# Reading a minibinder interface through its substitutions

The target is a probable nicotinate-nucleotide adenylyltransferase from Bacillota.

Target sequence: MMNEKQIGILGGTFNPIHIGHLILAEWVLDALALDEVWFMPTGCPYLKDSAEVLPGRERLRMTELAVADHPLFRSSDLEVKREGHTYSYETLEQLKQLYPRNRFFFIVGADCLFSIENWKNPQRIFDACILAAAVRDEISLAEMEKKKYELEQKFKAEIMLVPFVSMSVSSTEIRRRIAGGFSVKYLVPDKVLNYINEKGFYREKNE

Starting minibinder: REFTEEDNERKRKVFRQLHDLLQARAERIGYDPQRRIFRELKDELGELDGDEAEALYERVRRMSDEELLALVR

This is the structural model for those sequences.
């Protein structure tokens, strides 16, 4: 074991959190022998249409419910309580400042590996973390390795590729199924589904 | 044991090198053994200085698949 706690950061809108997020986190936790994974709902997701995004505190609550039974999963309110738009480099730098004895692994999917250099301040992202990129079946390992090498040369990035069997579960489809009166059993944890039903989230307001 | 910042940088590099090495062998040795071996090496790495960490990598890099599997049997 290294002297530092090794913490995965899984960011997302989590509108709602679902089993795809939990499985990805579990897979990376195991593959990289991480100590914990912290689920971090975004505060203000400027890249998304805001019309159907629940308030940050509700998305945080659903995240808390989803991870409560896992001893190595945590939720974090760091982005939700921050005013304004949230950029990944700010969050990662704040984590380093708050937890100087932790080593942070920023968990991203394959698509993000190819787009992350176009995010806000990519050099600062790479300086603040090790990037843990999940490999998808649809993108060849050779393409992933090539992109990894390019980013390592350009930014002195630290990148680890994690094989992952992708799953076709999305928050968008879950919201559509709820609005249409269809079951989402087994797509979200029961505690999350119970909370959604109790609050009436994602239901269409038909008249 | 106390480790310098240089030791920690070298250990972090070895951590990534060991991961990549074992990942490349995973189809031959199996994913479950690969993950168990990596965890064992990570635990060992935590107790090493930079010179010892680099020696560990060189030793593991030369291991056959059978020798690697023996680490967890």
């Amino acid at each position: 074991m290294m002297n530092e706690k090794q913490i995965g950061i899984l960011g997302g809108t989590f509108n709602p959190i679902h089993i795809g997020h939990l499985i990805l986190a579990e897979w990376v936790l195991d593959a990289l022998a991480l100590d914990e994974v912290w689920f971090m709902p975004t505060g203000c997701p400027y890249l998304k249409d805001s019309a159907e995004v629940l308030p940050g505190r509700e998305r945080l609550r659903m995240t808390e419910l989803a991870v409560a039974d896992h001893p190595l999963f945590r939720s974090s309110d760091l982005e939700v309580k921050r005013e304004g738009h949230t950029y990944s480099y700010e969050t990662l730098e704040q984590l380093k400042q708050l937890y100087p004895r932790n080593r942070f692994f920023f968990i991203v999917g394959a698509d993000c590996l190819f787009s992350i250099e176009n995010w806000k301040n990519p050099q600062r992202i790479f300086d603040a973390c090790i990037l843990a990129a999940a490999v998808r079946d649809e993108i060849s390992l050779a393409e992933m390795e090539k992109k990894k090498y390019e980013l390592e040369q350009k930014f002195k990035a630290e990148i680890m590729l994690v094989p992952f069997v992708s799953m076709s579960v999305s928050s968008t489809e879950i919201r559509r199924r709820i609005a249409g009166g269809f079951s989402v059993k087994y797509l979200v944890p029961d505690k999350v589904l119970n909370y959604i039903n109790e609050k009436g989230f994602y239901r269409e307001k038909n008249e | 044991r106390e480790f310098t910042e240089e030791d920690n940088e070298r250990k972090r590099k070895v951590f990534r090198q060991l991961h990549d090495l074992l990942q490349a062998r995973a189809e031959r040795i199996g994913y479950d053994p690969q993950r168990r071996i990596f965890r064992e090496l990570k635990d060992e790495l935590g107790e090493l200085d930079g010179d010892e960490a680099e020696a560990l990598y060189e030793r593991v890099r030369r291991m056959s698949d059978e020798e690697l599997l023996a680490l967890v049997r």

All structures and binding effects described here come from computational prediction, not from experiment.

## 1. R16->E

Does R16->E, in the binder's first helix, compromise predicted binding relative to the starting design?

Result: Yes, it does, and the starting design remains the current lead.

R16 lies against target E158 and M160 and forms a salt bridge with E158. The variant cannot be placed reliably on the target. A likely reason is that glutamate brings a negative charge where E158 had a positive partner.

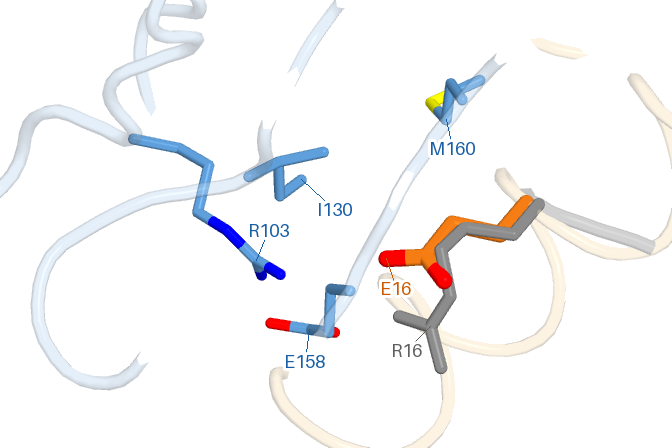
R16->E near target R103, I130, E158 and M160, with the old side chain gray, the new one orange and target residues blue. Each close-up shows one of several predicted models, with close polar atoms joined by dashes; some don't hold up in repeat predictions, and the text doesn't count them.

## 2. K13->R

Claim: the K13->R variant, also changed in the first helix, is a better predicted binder than the current lead. Agree or disagree?

Result: Disagree; it is about equal, and the lead stays.

Neither side chain makes a lasting contact with the target. The substitution also preserves the positive charge, so the interface probably notices little.

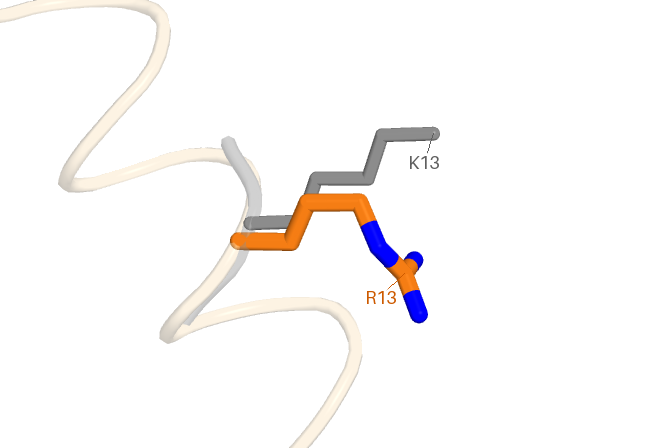
K13->R, with no target residue close enough to draw.

## 3. E44->Y

Would E44->Y, in the binder's second helix, disrupt modelled binding?

Result: Yes, severely. The substitution is dropped.

E44 has no consistent target contact, yet the tyrosine variant has no dependable binding arrangement. The contacts do not explain this. Distance from the target evidently does not guarantee that a position is free to change.

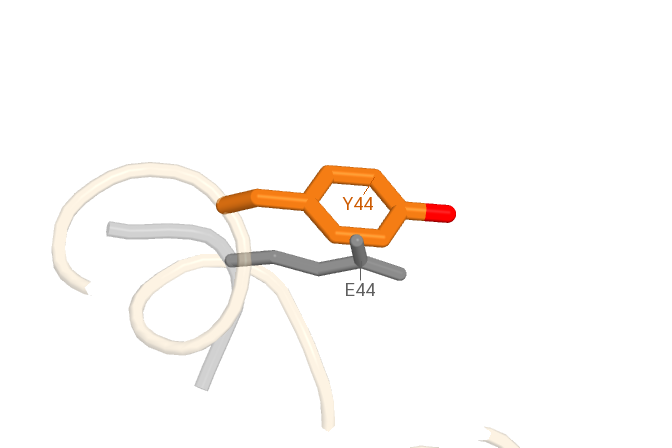
E44->Y, with no target residue near enough to appear.

## 4. F38->H

Should F38->H, in the second helix, be considered a predicted gain-of-binding variant?

Result: No, it loses binding, and F38 stays.

The phenylalanine rests on target L32, whereas the histidine variant finds no convincing placement. Histidine keeps a ring but adds nitrogens that prefer hydrogen-bonding partners, which a leucine side chain cannot supply. This suggests that the site needs a nonpolar residue.

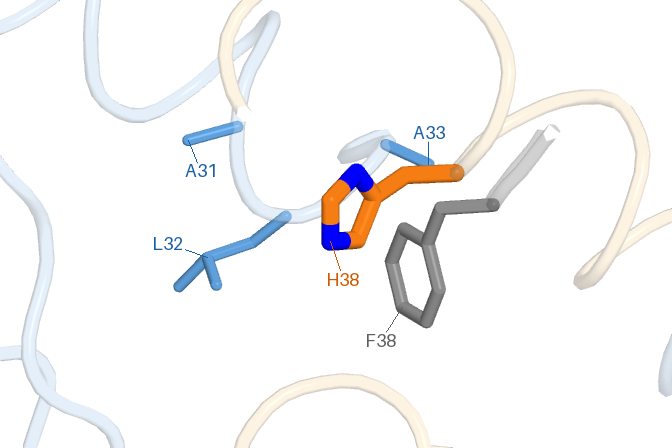
F38->H beside target A31, L32 and A33.

## 5. Y31->L

Does Y31->L, in the second helix, compromise predicted binding relative to the current lead?

Result: No, it is an improvement, and this variant becomes the lead.

The tyrosine makes no sustained contact, but leucine settles against target W27. Meanwhile, binder R35 goes from a salt bridge with target D30 to simple packing against it. The new hydrophobic contact with the broad tryptophan ring plausibly outweighs that lost charge pair.

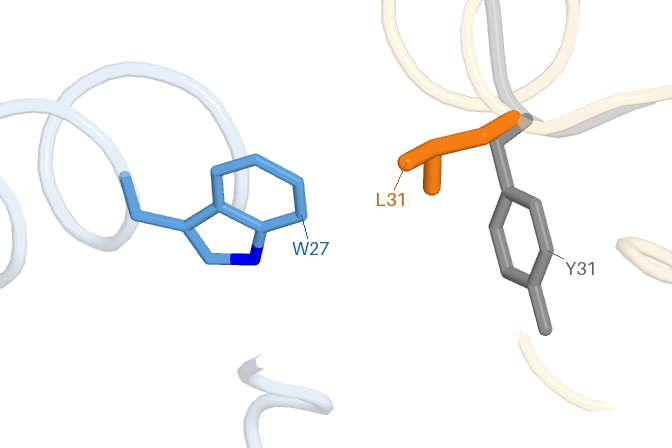
Y31->L beside target W27.

## 6. N8->K + K11->N + R35->H

Claim: the N8->K + K11->N + R35->H variant is a better predicted binder than the current lead. Agree or disagree?

Result: Disagree; it is far worse, and none of these substitutions is kept.

In the lead's first helix, N8 and K11 only graze target N3 and M2, respectively. R35, in the second, stretches across target W27, D30 and A31. The variant yields no trustworthy complex. Shortening R35 is the natural suspect, since histidine lacks its reach and dependable charge, but the substitutions are not tested separately.

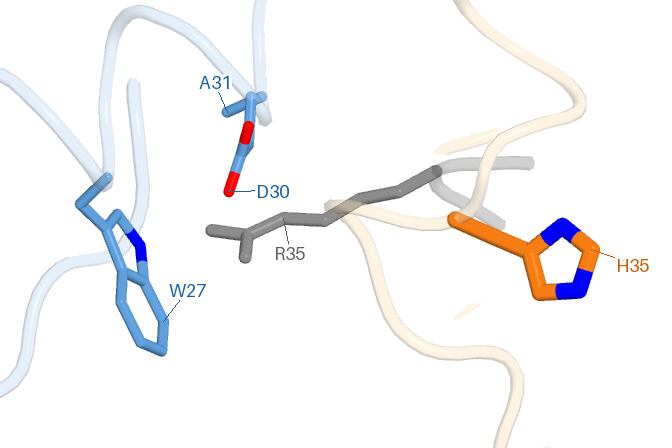
R35->H near target W27, D30 and A31, with the variant overlaid on the earlier design's pose.

## 7. H19->Y

Would H19->Y, in the first helix, disrupt modelled binding?

Result: No, it enhances binding and gives a new lead.

Histidine sits against target L32 and M160. Tyrosine keeps those contacts, reaches target L161 and hydrogen bonds to its backbone. Elsewhere, binder R35 stops touching target D30, and a backbone hydrogen bond between binder D43 and target M1 disappears. Tyrosine probably suits this spot because its ring covers nonpolar side chains while its hydroxyl reaches the edge of a strand.

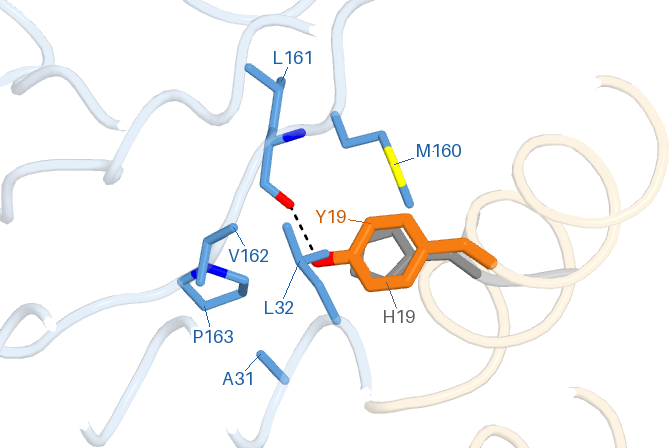
H19->Y among target A31, L32, M160, L161, V162 and P163.

## 8. D20->E + E27->A + F38->L

Should D20->E + E27->A + F38->L be considered a predicted gain-of-binding variant?

Result: Yes, it gains binding, and all three substitutions enter the lead.

In the first helix, E20 preserves the salt bridge that aspartate makes with target K148, while position 27 stays clear of the target before and after. In the second, L38 covers target L32 and A33 as phenylalanine does. Binder R35 regains contact with target D30, and binder Y19 stops packing on target L161 but keeps the hydrogen bond.

These small shifts do not identify the source of the gain. They do show that position 38 can work without an aromatic ring.

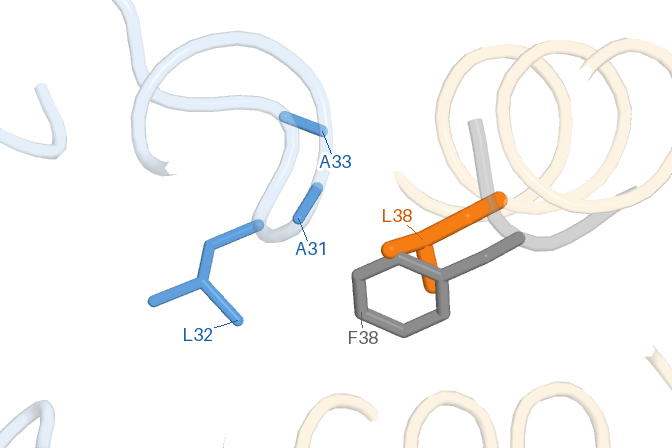
F38->L beside target A31, L32 and A33.

## 9. K13->R + F15->W + L38->F

Does K13->R + F15->W + L38->F compromise predicted binding relative to the current lead?

Result: Yes, it does, so the lead is unchanged.

Position 13 again stays off the target. In the first helix, W15 adds target F105 to the M160 contact that phenylalanine makes, and binder K11 now meets target M2. The restored F38 touches the same target residues as leucine, L32 and A33. Binder E5 also moves away from the like charge of target E4.

These contacts look favorable and do not account for the loss. Since K13->R alone is neutral in variant 2, the extra bulk at 15 or 38 is the likelier cause, though neither is isolated.

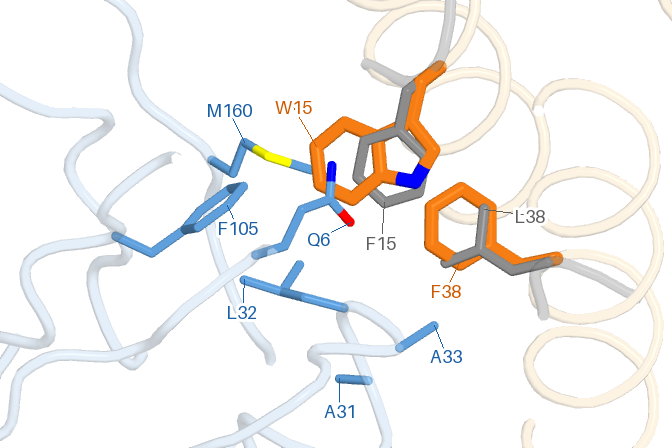
F15->W and L38->F near target Q6, A31, L32, A33, F105 and M160.

## 10. K42->R

Claim: the K42->R variant, changed in the second helix, is a better predicted binder than the current lead. Agree or disagree?

Result: Disagree; it is worse, and lysine is retained.

K42 packs against target Q6 and A33, hydrogen bonds to the A33 backbone and pairs with target D35. Arginine keeps the A33 and D35 interactions but trades Q6 for target M2. With the charge preserved, the loss may reflect shape: lysine's compact tip could fit here better than arginine's broad, flat one.

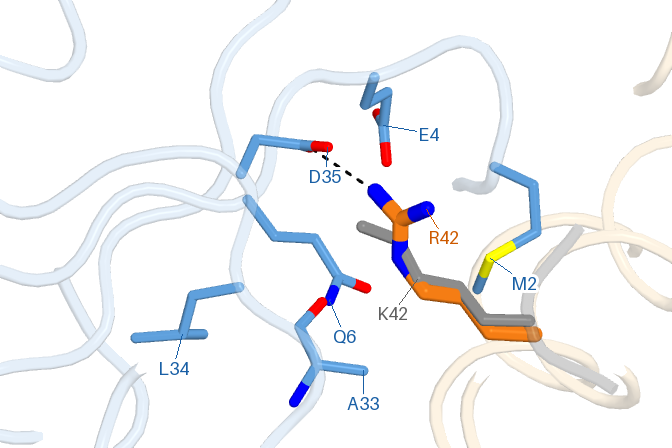
K42->R among target M2, E4, Q6, A33, L34 and D35.

## 11. N8->E

Would N8->E, in the first helix, disrupt modelled binding?

Result: Yes, it would, and the substitution is discarded.

The neutral asparagine just brushes target E4, whereas glutamate sets a negative charge beside it. Binder E5 is no longer close to that same target residue, and binder L38 loses contact with target A33. The new repulsion is a plausible cause, even with the one at E5 relieved.

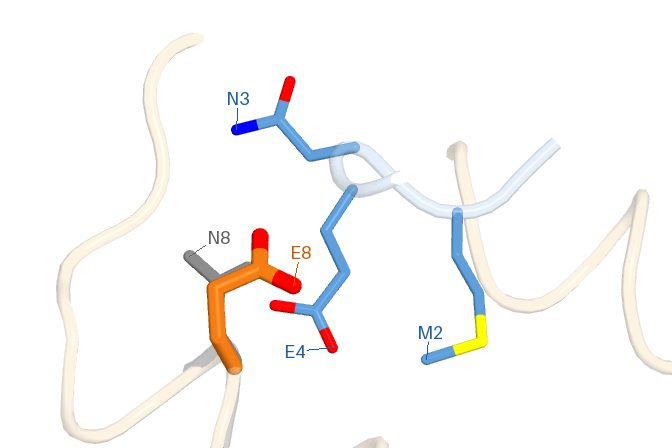
N8->E near target M2, N3 and E4.

## 12. R16->M + E20->Y + R39->W

Should R16->M + E20->Y + R39->W be considered a predicted gain-of-binding variant?

Result: No, it loses heavily, and the lead stands.

In the lead, R16 and E20 form salt bridges with target E158 and K148, respectively. R39, in the second helix, lies on target A33 and hydrogen bonds to the backbone of target A33 and L34. With all three replaced by uncharged, largely hydrophobic residues, no reliable bound structure emerges. Removing these polar anchors probably matters, although the damage cannot be divided among them.

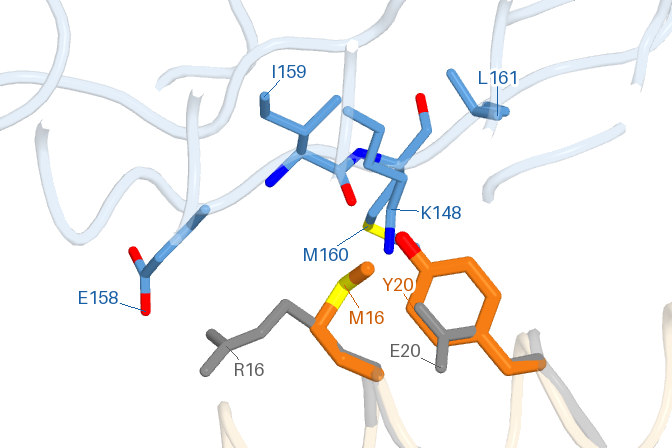
R16->M and E20->Y near target K148, E158, I159, M160 and L161, with the variant superimposed on the earlier design's pose.

## 13. Y19->F + K42->R + G46->E

Does Y19->F + K42->R + G46->E compromise predicted binding relative to the current lead?

Result: Yes, by a large margin. Nothing is carried forward.

F19 packs against target L32, M160 and L161, but has no hydroxyl for the backbone hydrogen bond. R42 keeps target Q6 and D35 while leaving A33, hydrogen bonding to the backbone of target E4 instead. In the second helix, E46 presses against target N3, which glycine scarcely reaches, and binder E5 draws away from target E4.

K42->R is already unfavorable alone. Losing the tyrosine hydroxyl may add to the cost, but so may G46->E.

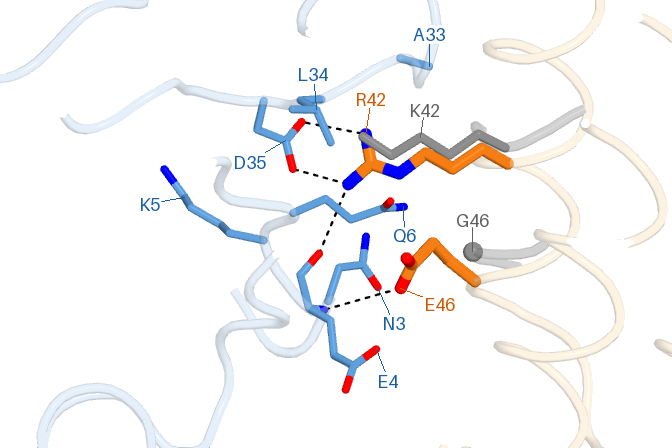
K42->R and G46->E near target N3, E4, K5, Q6, A33, L34 and D35.

## 14. R12->I

Claim: the R12->I variant, changed in the first helix, is a better predicted binder than the current lead. Agree or disagree?

Result: Agree, it is better and takes over as the lead.

R12 forms a salt bridge with target E4, but also lies against the like-charged target R103. Isoleucine gives up that bridge and packs against R103 and target I130. Binder E9 now pairs with R103, and binder F3 touches target N3. The gain likely comes from replacing repulsion with nonpolar packing and giving R103 an acidic partner.

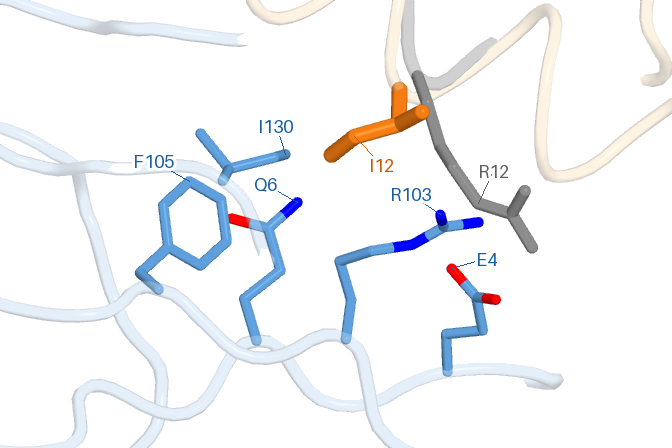
R12->I among target E4, Q6, R103, F105 and I130.

## 15. R16->H

Would R16->H, in the first helix, disrupt modelled binding?

Result: Yes, greatly, so arginine stays.

Histidine still packs against target E158 and M160, and it hydrogen bonds to E158 and the backbone of target I159. What it loses is the E158 salt bridge. Together with the glutamate and methionine variants, this suggests that position 16 needs a long, positively charged side chain, for which hydrogen bonds are a poor replacement.

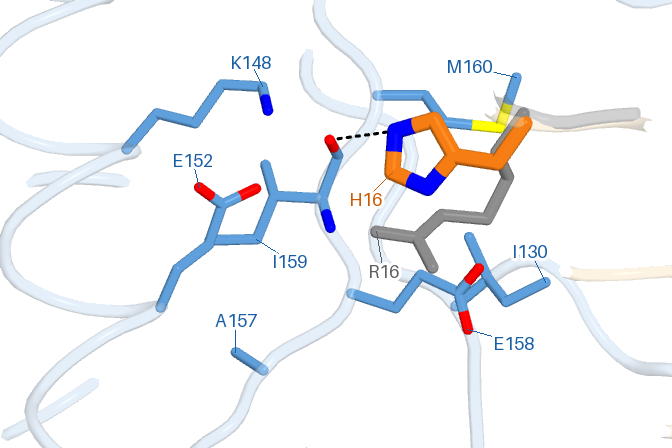
R16->H near target I130, K148, E152, A157, E158, I159 and M160.

## What this target wants from a binder

The best design is variant 14, which carries R12->I + H19->Y + D20->E + E27->A + Y31->L + F38->L. Its interface is modelled with confidence, and it is predicted to bind far better than the starting design.

Final sequence: REFTEEDNERKIKVFRQLYELLQARAARIGLDPQRRILRELKDELGELDGDEAEALYERVRRMSDEELLALVR

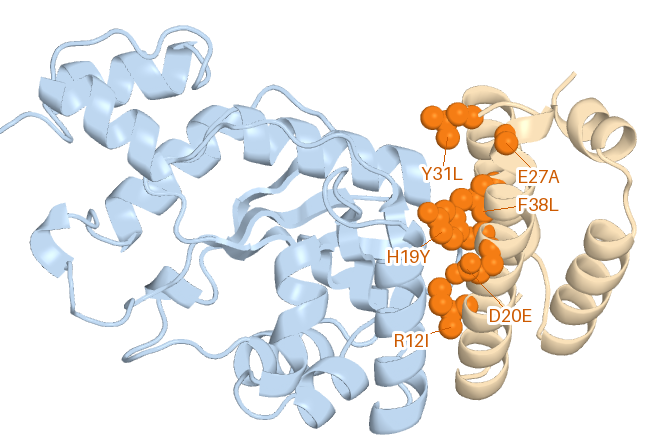
The whole final complex, with the target pale blue, the binder pale orange and side chains that differ from the start as orange spheres.

The predictions favor nonpolar packing from both binder helices. On the first, I12 meets target R103 and I130, and F15 covers target F105 and M160. Y19 rests on target L32 and M160 while hydrogen bonding to the L161 backbone. On the second, L31 meets target W27 and L38 meets target L32.

Around these they favor matched charges: binder R16 with target E158, binder K42 with target D35, binder E20 with target K148, and binder E9 with target R103. The support is most direct for arginine at 16 and lysine at 42. Binder R35 and R39, which lie along the target from W27 to A33, also seem worth keeping, though they are changed only in combinations.

The predictions argue against acid at binder position 8 or 16, arginine at 12 or 42, histidine at 16 or 38, and tyrosine at 44. They also discourage enlarging 15 and 38 together, or replacing the charged anchors wholesale with hydrophobic residues.